The target is an addiction module antidote protein of the HigA family.

Target sequence: MKTEKIPPLHPGTILYDEFLHPLKISQNQIARDLGVSPRRINEIIHGKRSVTADTALRLSLYFGNSAQFWMGLQMDFDLDTAEDNSLEKLKAEVNPSKADTPQAMSQNGETAAAC

Starting nanobody, numbered sequentially along the chain: QVQLVESGGALVQPGGSLRLSCAASGFTDNNYFVRWYRQAPGKEREWVAGILIGRDLTSYEDSVEGRFTISRDDARNTVYLQMNSLKPEDTAVYYCAAASFSDWGSIYNYWGQGTQVTVSS

In silico complex, binder last:
Amino acid sequence: MKTEKIPPLHPGTILYDEFLHPLKISQNQIARDLGVSPRRINEIIHGKRSVTADTALRLSLYFGNSAQFWMGLQMDFDLDTAEDNSLEKLKAEVNPSKADTPQAMSQNGETAAAC
Amino acid sequence: QVQLVESGGALVQPGGSLRLSCAASGFTDNNYFVRWYRQAPGKEREWVAGILIGRDLTSYEDSVEGRFTISRDDARNTVYLQMNSLKPEDTAVYYCAAASFSDWGSIYNYWGQGTQVTVSS
């Protein structure tokens, strides 16, 4: 789980810092071995391109960790970015369903309206 | 639950050889990154070598490449660091570390307690 109140962590940062750099794998080498363009790898590493399911599966086949690891990183990045950019706007636009607490407030229950 | 136990540190003469072991237990899969680090007195901990378990991808810090070899014994769940042509500057506490990469973007890091290597006449 990512720590709260820090800038969103792009999956490309993890790809570089935890995999490519420590293993001395160049961007051209990983692109070749994944069967993708070097531009795709470069853009992911610099945070300019999302990890898609296709890319996550390719990384999983190459490194042996799960595709869910890579998709989880992307999910966290996307949610954190959307919260930073839009959460206050969304709170103003969304009418939550009624909480099932009989009295005025929410301290007794879960925030089920988040779905 | 995950444990890493280093062993094999000793006092050796310059030019000698030593093999360090890192016994790993408690991992739920066979895909994790094992790295050796070392820390000399008064210096920052520095990376030495790494191996990605399950893919046998290895890498070395420049000053040890050609002298040190990282390897794995799957039957014993043990990673070895074979150190040849040892020099006084290799003197340090050597640490085994592991990183596991779990579903939904979770990264867990584990450290052993360290084993002392001393290279001196």
């Amino acid at each position: 789980m990512k720590t709260e109140k820090i800038p969103p962590l792009h999956p490309g940062t993890i790809l570089y810092d935890e995999f490519l750099h420590p293993l001395k794998i160049s961007q051209n080498q990983i692109a070749r071995d994944l069967g993708v363009s070097p531009r795709r790898i470069n853009e992911i590493i610099h945070g300019k391109r999302s990890v898609t399911a296709d890319t996550a599966l390719r990384l999983s086949l190459y490194f042996g960790n799960s595709a869910q690891f890579w998709m989880g990183l992307q999910m966290d990045f996307d949610l954190d970015t959307a919260e930073d950019n839009s959460l206050e706007k969304l709170k103003a636009e969304v009418n939550p369903s009624k909480a099932d607490t009989p009295q005025a407030m929410s301290q007794n229950g879960e925030t089920a309206a988040a779905c | 639950q995950v444990q890493l136990v280093e062993s094999g540190g000793a006092l050796v003469q310059p030019g000698g050889s030593l093999r360090l072991s890192c016994a790993a237990s408690g991992f739920t899969d066979n895909n994790y990154f094992v790295r050796w680090y070392r820390q000399a007195p008064g210096k920052e901990r520095e990376w030495v070598a790494g191996i990605l378990i399950g893919r046998d991808l290895t890498s070395y810090e420049d000053s040890v490449e050609g002298r040190f070899t990282i390897s794995r014994d799957d039957a014993r769940n043990t990673v070895y660091l074979q150190m040849n042509s040892l020099k006084p500057e290799d003197t340090a506490v050597y640490y085994c570390a592991a990183a596991s990469f779990s579903d939904w973007g979770s990264i867990y890091n584990y450290w052993g307690q360290g084993t002392q290597v001393t290279v001196s006449s």

All structures and outcomes here are computed rather than measured, and each effect comes from comparing predicted interfaces.

## Variant 1: Phe33 and Ser59

Would p.Phe33Tyr with p.Ser59Asp likely compromise the nanobody's hold on the target?

Prediction: Yes, and severely. In the starting design, the binder's Phe33 in CDR1 rests against target Pro22 and Leu23, while Ser59 in CDR2 hydrogen-bonds to the backbone of that proline and touches the leucine. The variant has no reliable bound structure. An extra hydroxyl or a negative charge may suit this nonpolar patch poorly, but the mutations cannot be judged separately. The starting design remains the template, the best design so far, on which each new variant is built.

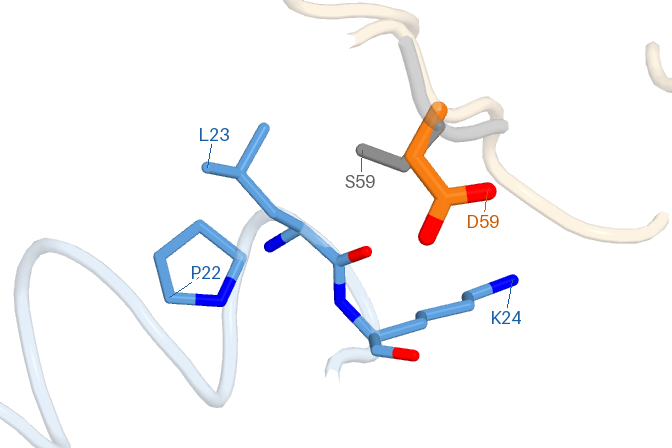
The p.Ser59Asp mutation, with the old side chain in gray, the new one in orange and target Pro22, Leu23 and Lys24 in blue. These views use one predicted model apiece and draw its polar contacts as dashes; a bond that most other predictions lack is treated as absent in the text.

## Variant 2: Ser106

Can you tell me whether p.Ser106Ile improves or worsens binding?

Prediction: Neither; it looks neutral. Serine and isoleucine at this CDR3 position both only graze target Phe69, so the added hydrophobic bulk probably finds little to bury. The template keeps serine.

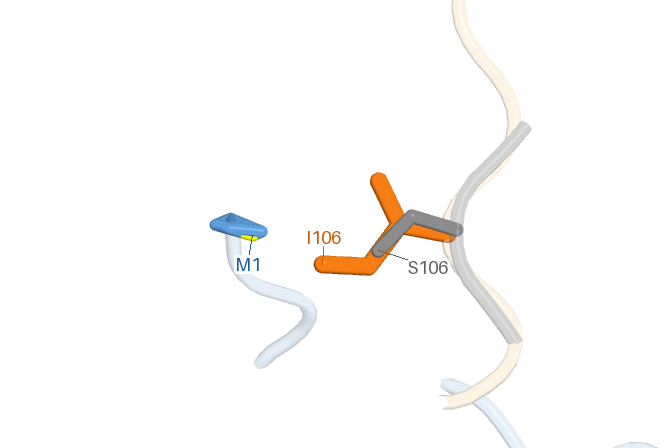
The p.Ser106Ile mutation, with target Met1.

## Variant 3: Ser102

What is your best estimate: does p.Ser102Asp strengthen, weaken or preserve binding?

Prediction: It strengthens binding, by this estimate. The binder's Ser102 brushes target Phe69, and aspartate only lightly meets Phe69 and Ser66. The rest of CDR3 adjusts: Phe101 gains contact with target Asn65 and Ile107 with target Glu18, while Trp104 and Gly105 lose their backbone hydrogen bonds to target Gln68 and Phe69. The loop may settle differently, though these contacts do not clearly explain the gain. Asp102 joins the template.

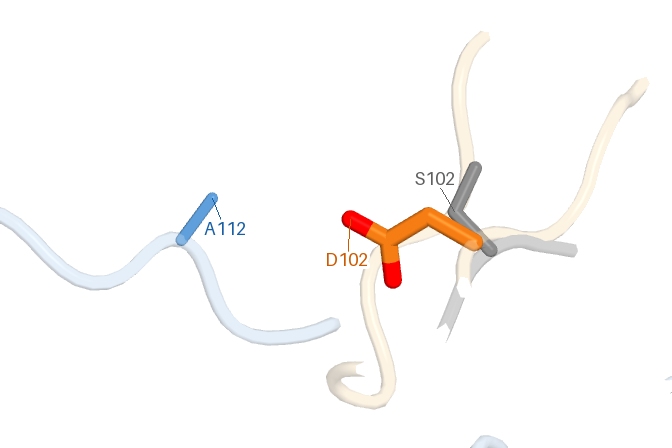
The p.Ser102Asp mutation, with target Ala112.

## Variant 4: Asp103

Will the target be bound less tightly after p.Asp103Ile?

Prediction: No, about equally tightly. The binder's Asp103 hydrogen-bonds to target Ser66 and lies against Gln68. Isoleucine has no polar side chain, but its backbone bonds to target Ser66 and to the backbone of Phe69. That may offset what is lost, including the contact between binder Phe101 and target Asn65. The template is unchanged.

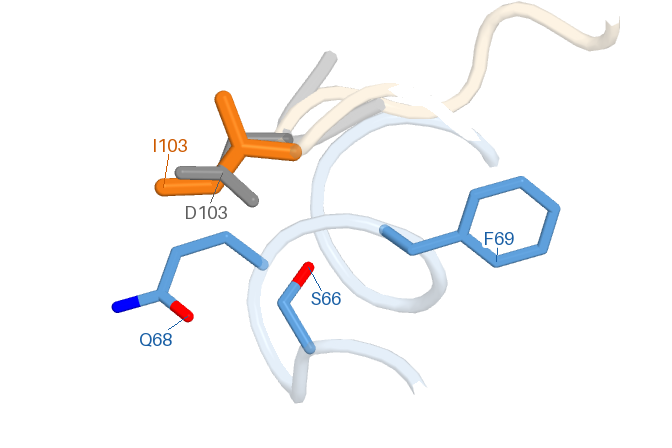
The p.Asp103Ile mutation, with target Ser66, Gln68 and Phe69.

## Variant 5: Phe33

Would ordering p.Phe33His give me a better binder than I have now?

Prediction: No, a worse one. In the template, Phe33 leans on target Leu23, whereas histidine hydrogen-bonds to the backbone of target Glu18. Binder Leu52 picks up the Leu23 contact and Phe101 reaches target Glu18, but binder Asn31 loses its bonds to the backbone of target Phe63 and Asn65 and its contact with Gly64. The gains apparently fail to cover the losses across CDR1. The template keeps Phe33.

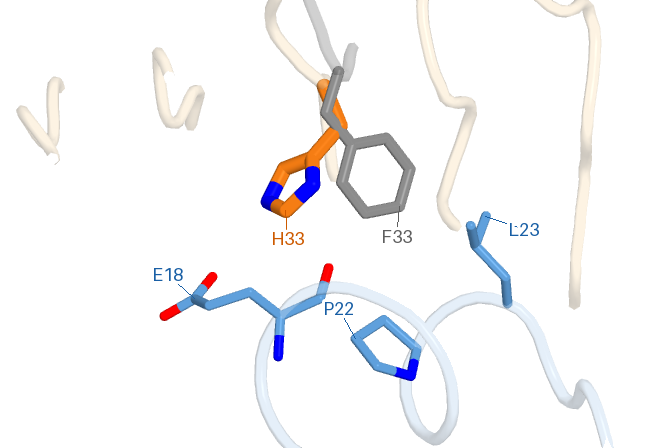
The p.Phe33His mutation, with target Glu18, Pro22 and Leu23.

## Variant 6: Asn31 and Ile107

Could you say whether p.Asn31Leu with p.Ile107Arg is a favorable change for binding?

Prediction: No, highly unfavorable. The binder's Asn31 hydrogen-bonds to the backbone of target Phe63 and Asn65, and its Ile107 nestles against target Ile14, Glu18 and Phe69. With both replaced, no convincing complex emerges. Leucine cannot make side-chain hydrogen bonds, and arginine brings a long, charged group to a largely hydrophobic spot, so either could be responsible. Neither is kept.

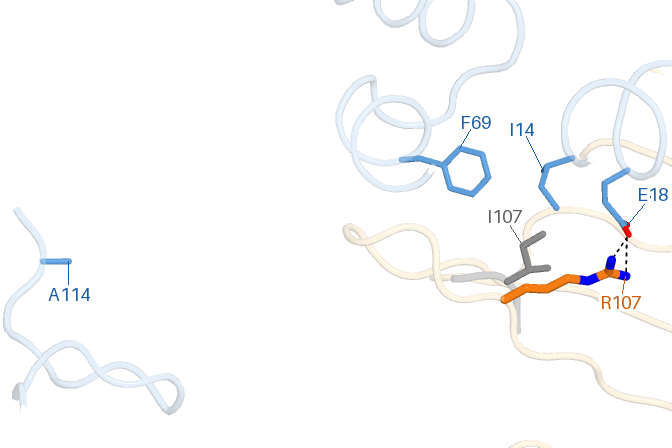
The p.Ile107Arg mutation, with target Ile14, Glu18 and Phe69.

## Variant 7: Phe33

Would p.Phe33Ile likely compromise the binder's hold?

Prediction: Yes, it likely would. Isoleucine touches target Phe19 in place of Leu23, which passes to binder Leu52, and binder Phe101 loses target Asn65. Hydrophobic character alone seems insufficient here, perhaps because a branched side chain fills the space differently from a flat ring. The template stays as it is.

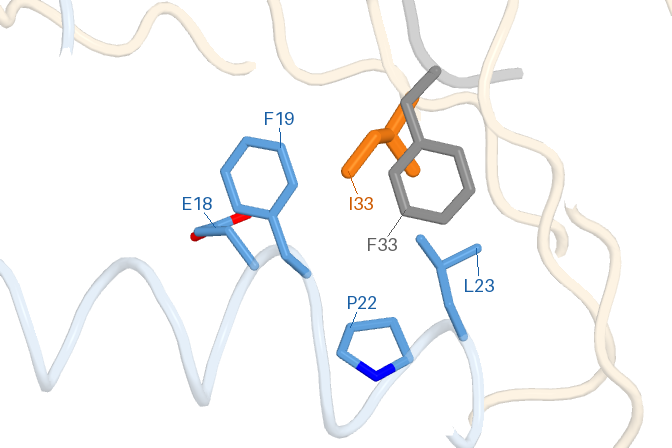
The p.Phe33Ile mutation, with target Glu18, Phe19, Pro22 and Leu23.

## Variant 8: Leu52 and Asp102

Can you tell me whether p.Leu52Phe with p.Asp102Ser improves or worsens binding?

Prediction: It worsens binding greatly. Binder position 52 still meets target Phe63, and position 102 still skims target Ser66 and Phe69. Elsewhere, binder Trp104 gains target Gln68, but Asn31 and Leu57 lose their contacts with target Phe63, and Trp47 parts from target Lys24. The larger ring may push its neighbors off the surface, although the variant also undoes the helpful Asp102. Both mutations are dropped.

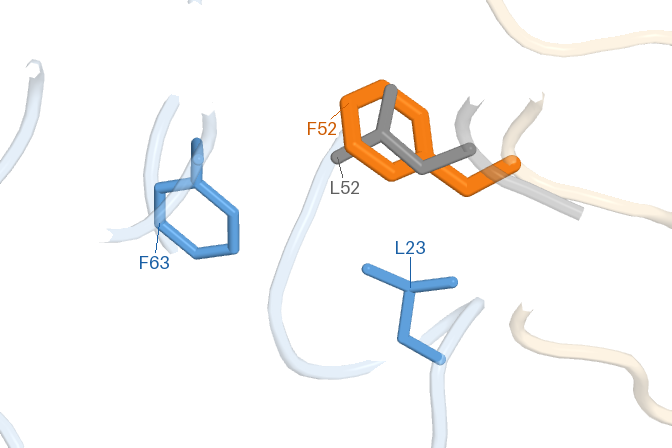
The p.Leu52Phe mutation, with target Leu23 and Phe63.

## Variant 9: Gly105

By your best estimate, does p.Gly105Pro strengthen, weaken or preserve binding?

Prediction: It weakens binding. The binder's Gly105 lightly touches Phe69, Gly72 and Leu73 on a target helix, while proline makes no consistent contact. Binder Phe101 and Asp102 gain backbone hydrogen bonds, but Asn31 loses its bond to target Asn65 and Asp103 leaves target Gln68. Proline restricts the backbone and may force a less suitable loop shape. Glycine stays.

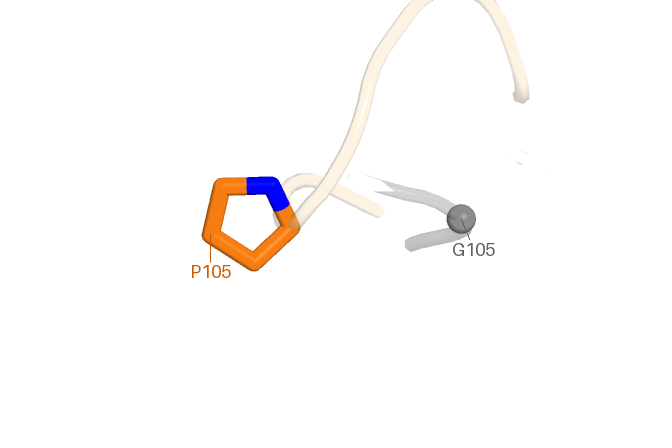
The p.Gly105Pro mutation, with the old binder laid onto the new pose and no target residue close enough to draw.

## Variant 10: Asp102 and Gly105

Will the target be bound less tightly after p.Asp102Gly with p.Gly105Val?

Prediction: Yes, far less tightly. Both original residues make only glancing contact, yet the variant cannot be placed on the target with any certainty. Valine may crowd the target helix or strain a turn that glycine allows, though losing Asp102 could also contribute. The template is unchanged.

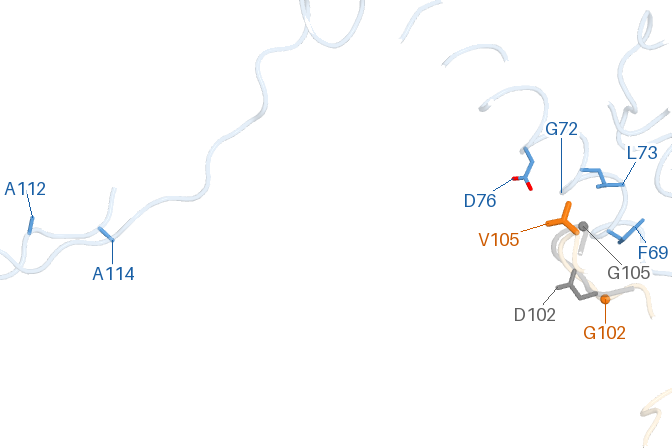
The p.Gly105Val and p.Asp102Gly mutations, with target Phe69, Gly72, Leu73 and Asp76.

## Variant 11: Asp102 and Asp103

Would ordering p.Asp102Gly with p.Asp103Arg give me a better binder?

Prediction: No, a roughly equivalent one. Binder Arg103 keeps the contact with target Gln68 but lacks the hydrogen bond to Ser66. Binder Trp104 and Gly105 regain their backbone bonds to target Gln68 and Phe69, while Phe101 loses target Asn65 and Ile107 loses target Glu18. The trade appears even, and neither mutation is kept. Since Gly102 is tolerated here, valine looks the likelier cause of the previous result.

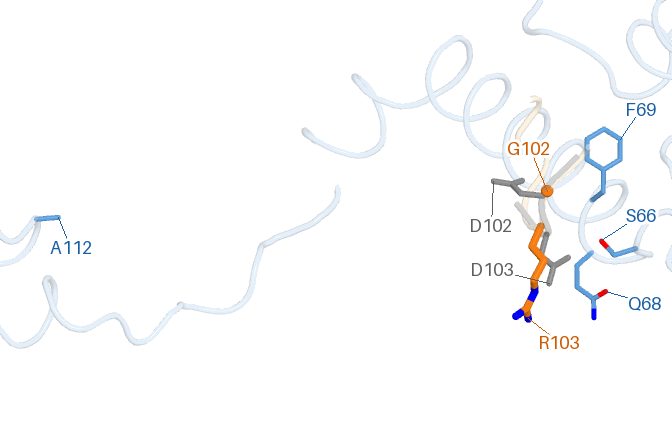
The p.Asp103Arg and p.Asp102Gly mutations, with target Ser66, Gln68 and Phe69.

## Variant 12: Ile107

Could you say whether p.Ile107Asn is a favorable change?

Prediction: No, strongly unfavorable. Isoleucine sits against target Ile14, Glu18 and Phe69, and with asparagine no dependable binding arrangement is found. The side chains are similar in size, which suggests that this patch needs a nonpolar partner. The template retains Ile107.

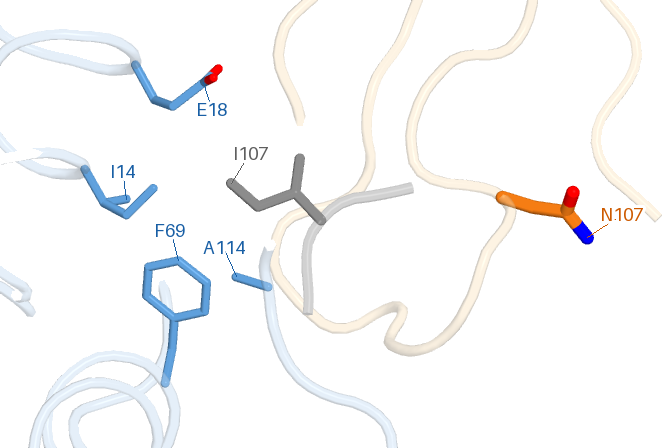
The p.Ile107Asn variant laid onto the earlier design's pose, with target Ile14, Glu18 and Phe69.

## Variant 13: Gly54

Would p.Gly54Ser likely compromise the binder's hold?

Prediction: Unlikely; the hold would probably tighten. Gly54 in CDR2 has no lasting contact, whereas serine hydrogen-bonds to the backbone of target Phe63 and touches Gly64. Binder Asn31 gives up those same contacts and its bond to target Asn65, while binder Leu52 gains target Leu23. Serine may be better placed than Asn31 to serve this stretch of target backbone. Ser54 enters the template.

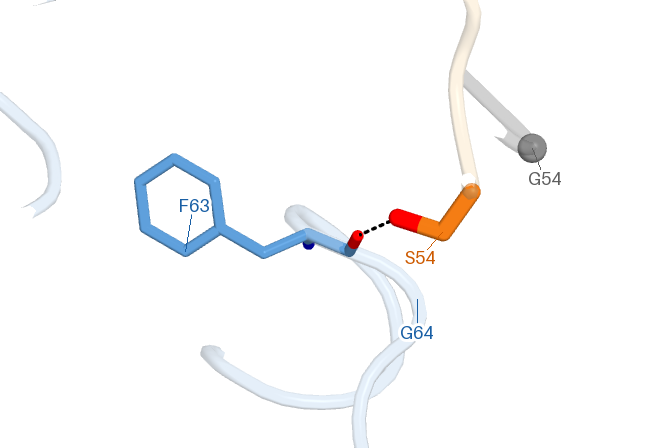
The p.Gly54Ser mutation, with target Phe63 and Gly64.

## Variant 14: Asn31

Can you tell me whether p.Asn31His improves or worsens binding?

Prediction: It improves binding. In this template, Asn31 merely rests on target Asn65, and histidine extends the contact to Ser66. Binder Phe33 also gains target Glu18 and Phe19, and binder Arg55 gains target Gly64, though Leu52 loses target Leu23. With asparagine's hydrogen bonds already gone, a broader polar ring may cover the target loop at little cost. His31 is carried forward.

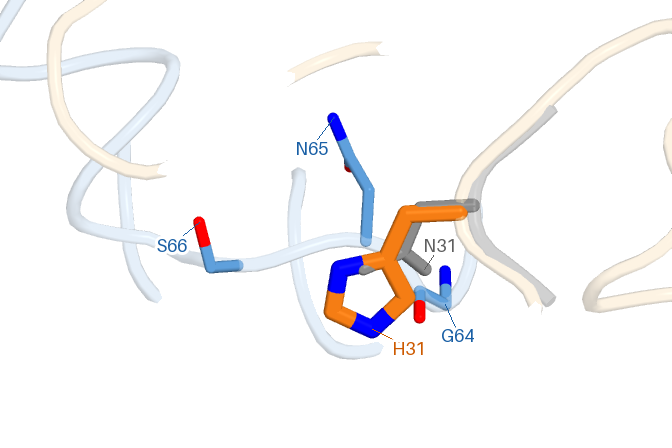
The p.Asn31His mutation, with target Gly64, Asn65 and Ser66.

## Variant 15: Phe33 and Ser100

What is your best estimate: does p.Phe33Gln with p.Ser100Tyr strengthen, weaken or preserve binding?

Prediction: It strengthens binding, by this estimate. Binder position 33 trades packing against target Glu18, Phe19 and Leu23 for a hydrogen bond to the Glu18 backbone. Position 100 has no regular target contact before or after. Binder Leu52 and Phe101 gain target Leu23 and Glu18 respectively, while Arg55 loses target Gly64 and Asp103 loses target Gln68.

Histidine at position 33 makes the same kind of bond and fares worse in an earlier template, so that bond alone does not explain the gain. Glutamine may fit better, or tyrosine may support CDR3 indirectly, but neither is tested alone. Both join the template.

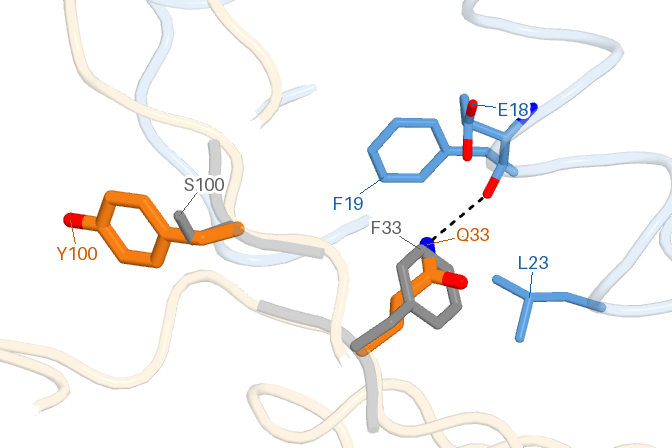
The p.Phe33Gln and p.Ser100Tyr mutations, with target Glu18, Phe19 and Leu23.

## Variant 16: Arg55

Will the target be bound less tightly after p.Arg55Gln?

Prediction: No, about as tightly. Arginine and glutamine both hydrogen-bond to the backbone of target Leu61 and Tyr62 and lie against Phe63. Hydrogen bonding therefore seems to matter more here than positive charge. The template keeps Arg55.

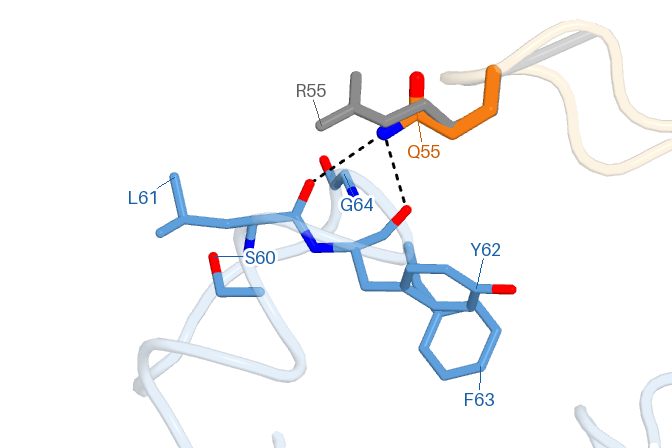
The p.Arg55Gln mutation, with target Leu61, Tyr62 and Phe63.

## Variant 17: Gly105

Would ordering p.Gly105Gln give me a better binder than I have now?

Prediction: No, a much worse one. Where glycine only skims the target helix, glutamine presses against its Gly72, Leu73 and Asp76 and hydrogen-bonds to Asp76. Binder Ile107, however, loses target Glu18. Taken with the proline and valine variants, this suggests that CDR3 needs glycine's small size or backbone freedom more than extra contacts. The mutation is not kept.

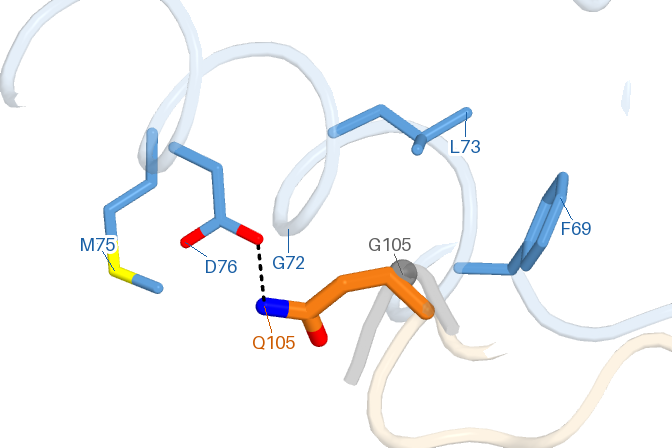
The p.Gly105Gln mutation, with target Gly72, Leu73 and Asp76.

## The resulting design

The best design overall is variant 15, which carries p.Asn31His, p.Phe33Gln, p.Gly54Ser, p.Ser100Tyr and p.Ser102Asp. It ranks far above the starting nanobody, and its interface is predicted with confidence.

Final sequence: QVQLVESGGALVQPGGSLRLSCAASGFTDNHYQVRWYRQAPGKEREWVAGILISRDLTSYEDSVEGRFTISRDDARNTVYLQMNSLKPEDTAVYYCAAAYFDDWGSIYNYWGQGTQVTVSS

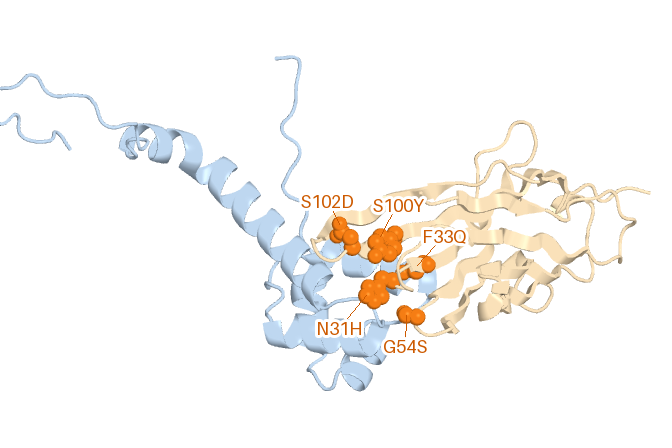
The whole final complex, with the target in pale blue, the binder in pale orange and side chains that differ from the start as orange spheres.

## What this target wants

The predictions favor a hydrophobic center. In the binder's CDR3, Phe101 and Ile107 cover target Ile14, Glu18, Phe19 and Phe69. In CDR2, Leu52 and Leu57 together cover target Leu23 and Phe63.

Around that center, they favor polar side chains that reach the target's backbone: binder Ser54 to Phe63, Ser59 to Pro22, arginine or glutamine at 55 to Leu61 and Tyr62, and Gln33, favored alongside Tyr100, to Glu18. Binder His31 suits the target loop at Asn65. Binder Arg35 and Asp62 form salt bridges with target Glu18 and Lys24, and binder Trp47 and Tyr60 also engage that lysine, though no variant tests these positions.

Elsewhere in CDR3, aspartate is preferred to serine at 102, while 103 and 106 tolerate the replacements tried. The predictions argue against a polar residue at 107, against replacing Gly105, and against histidine or isoleucine at 33. Tyr33 with Asp59, and Phe52 with Ser102, also fare badly, but that evidence applies only to the pairs.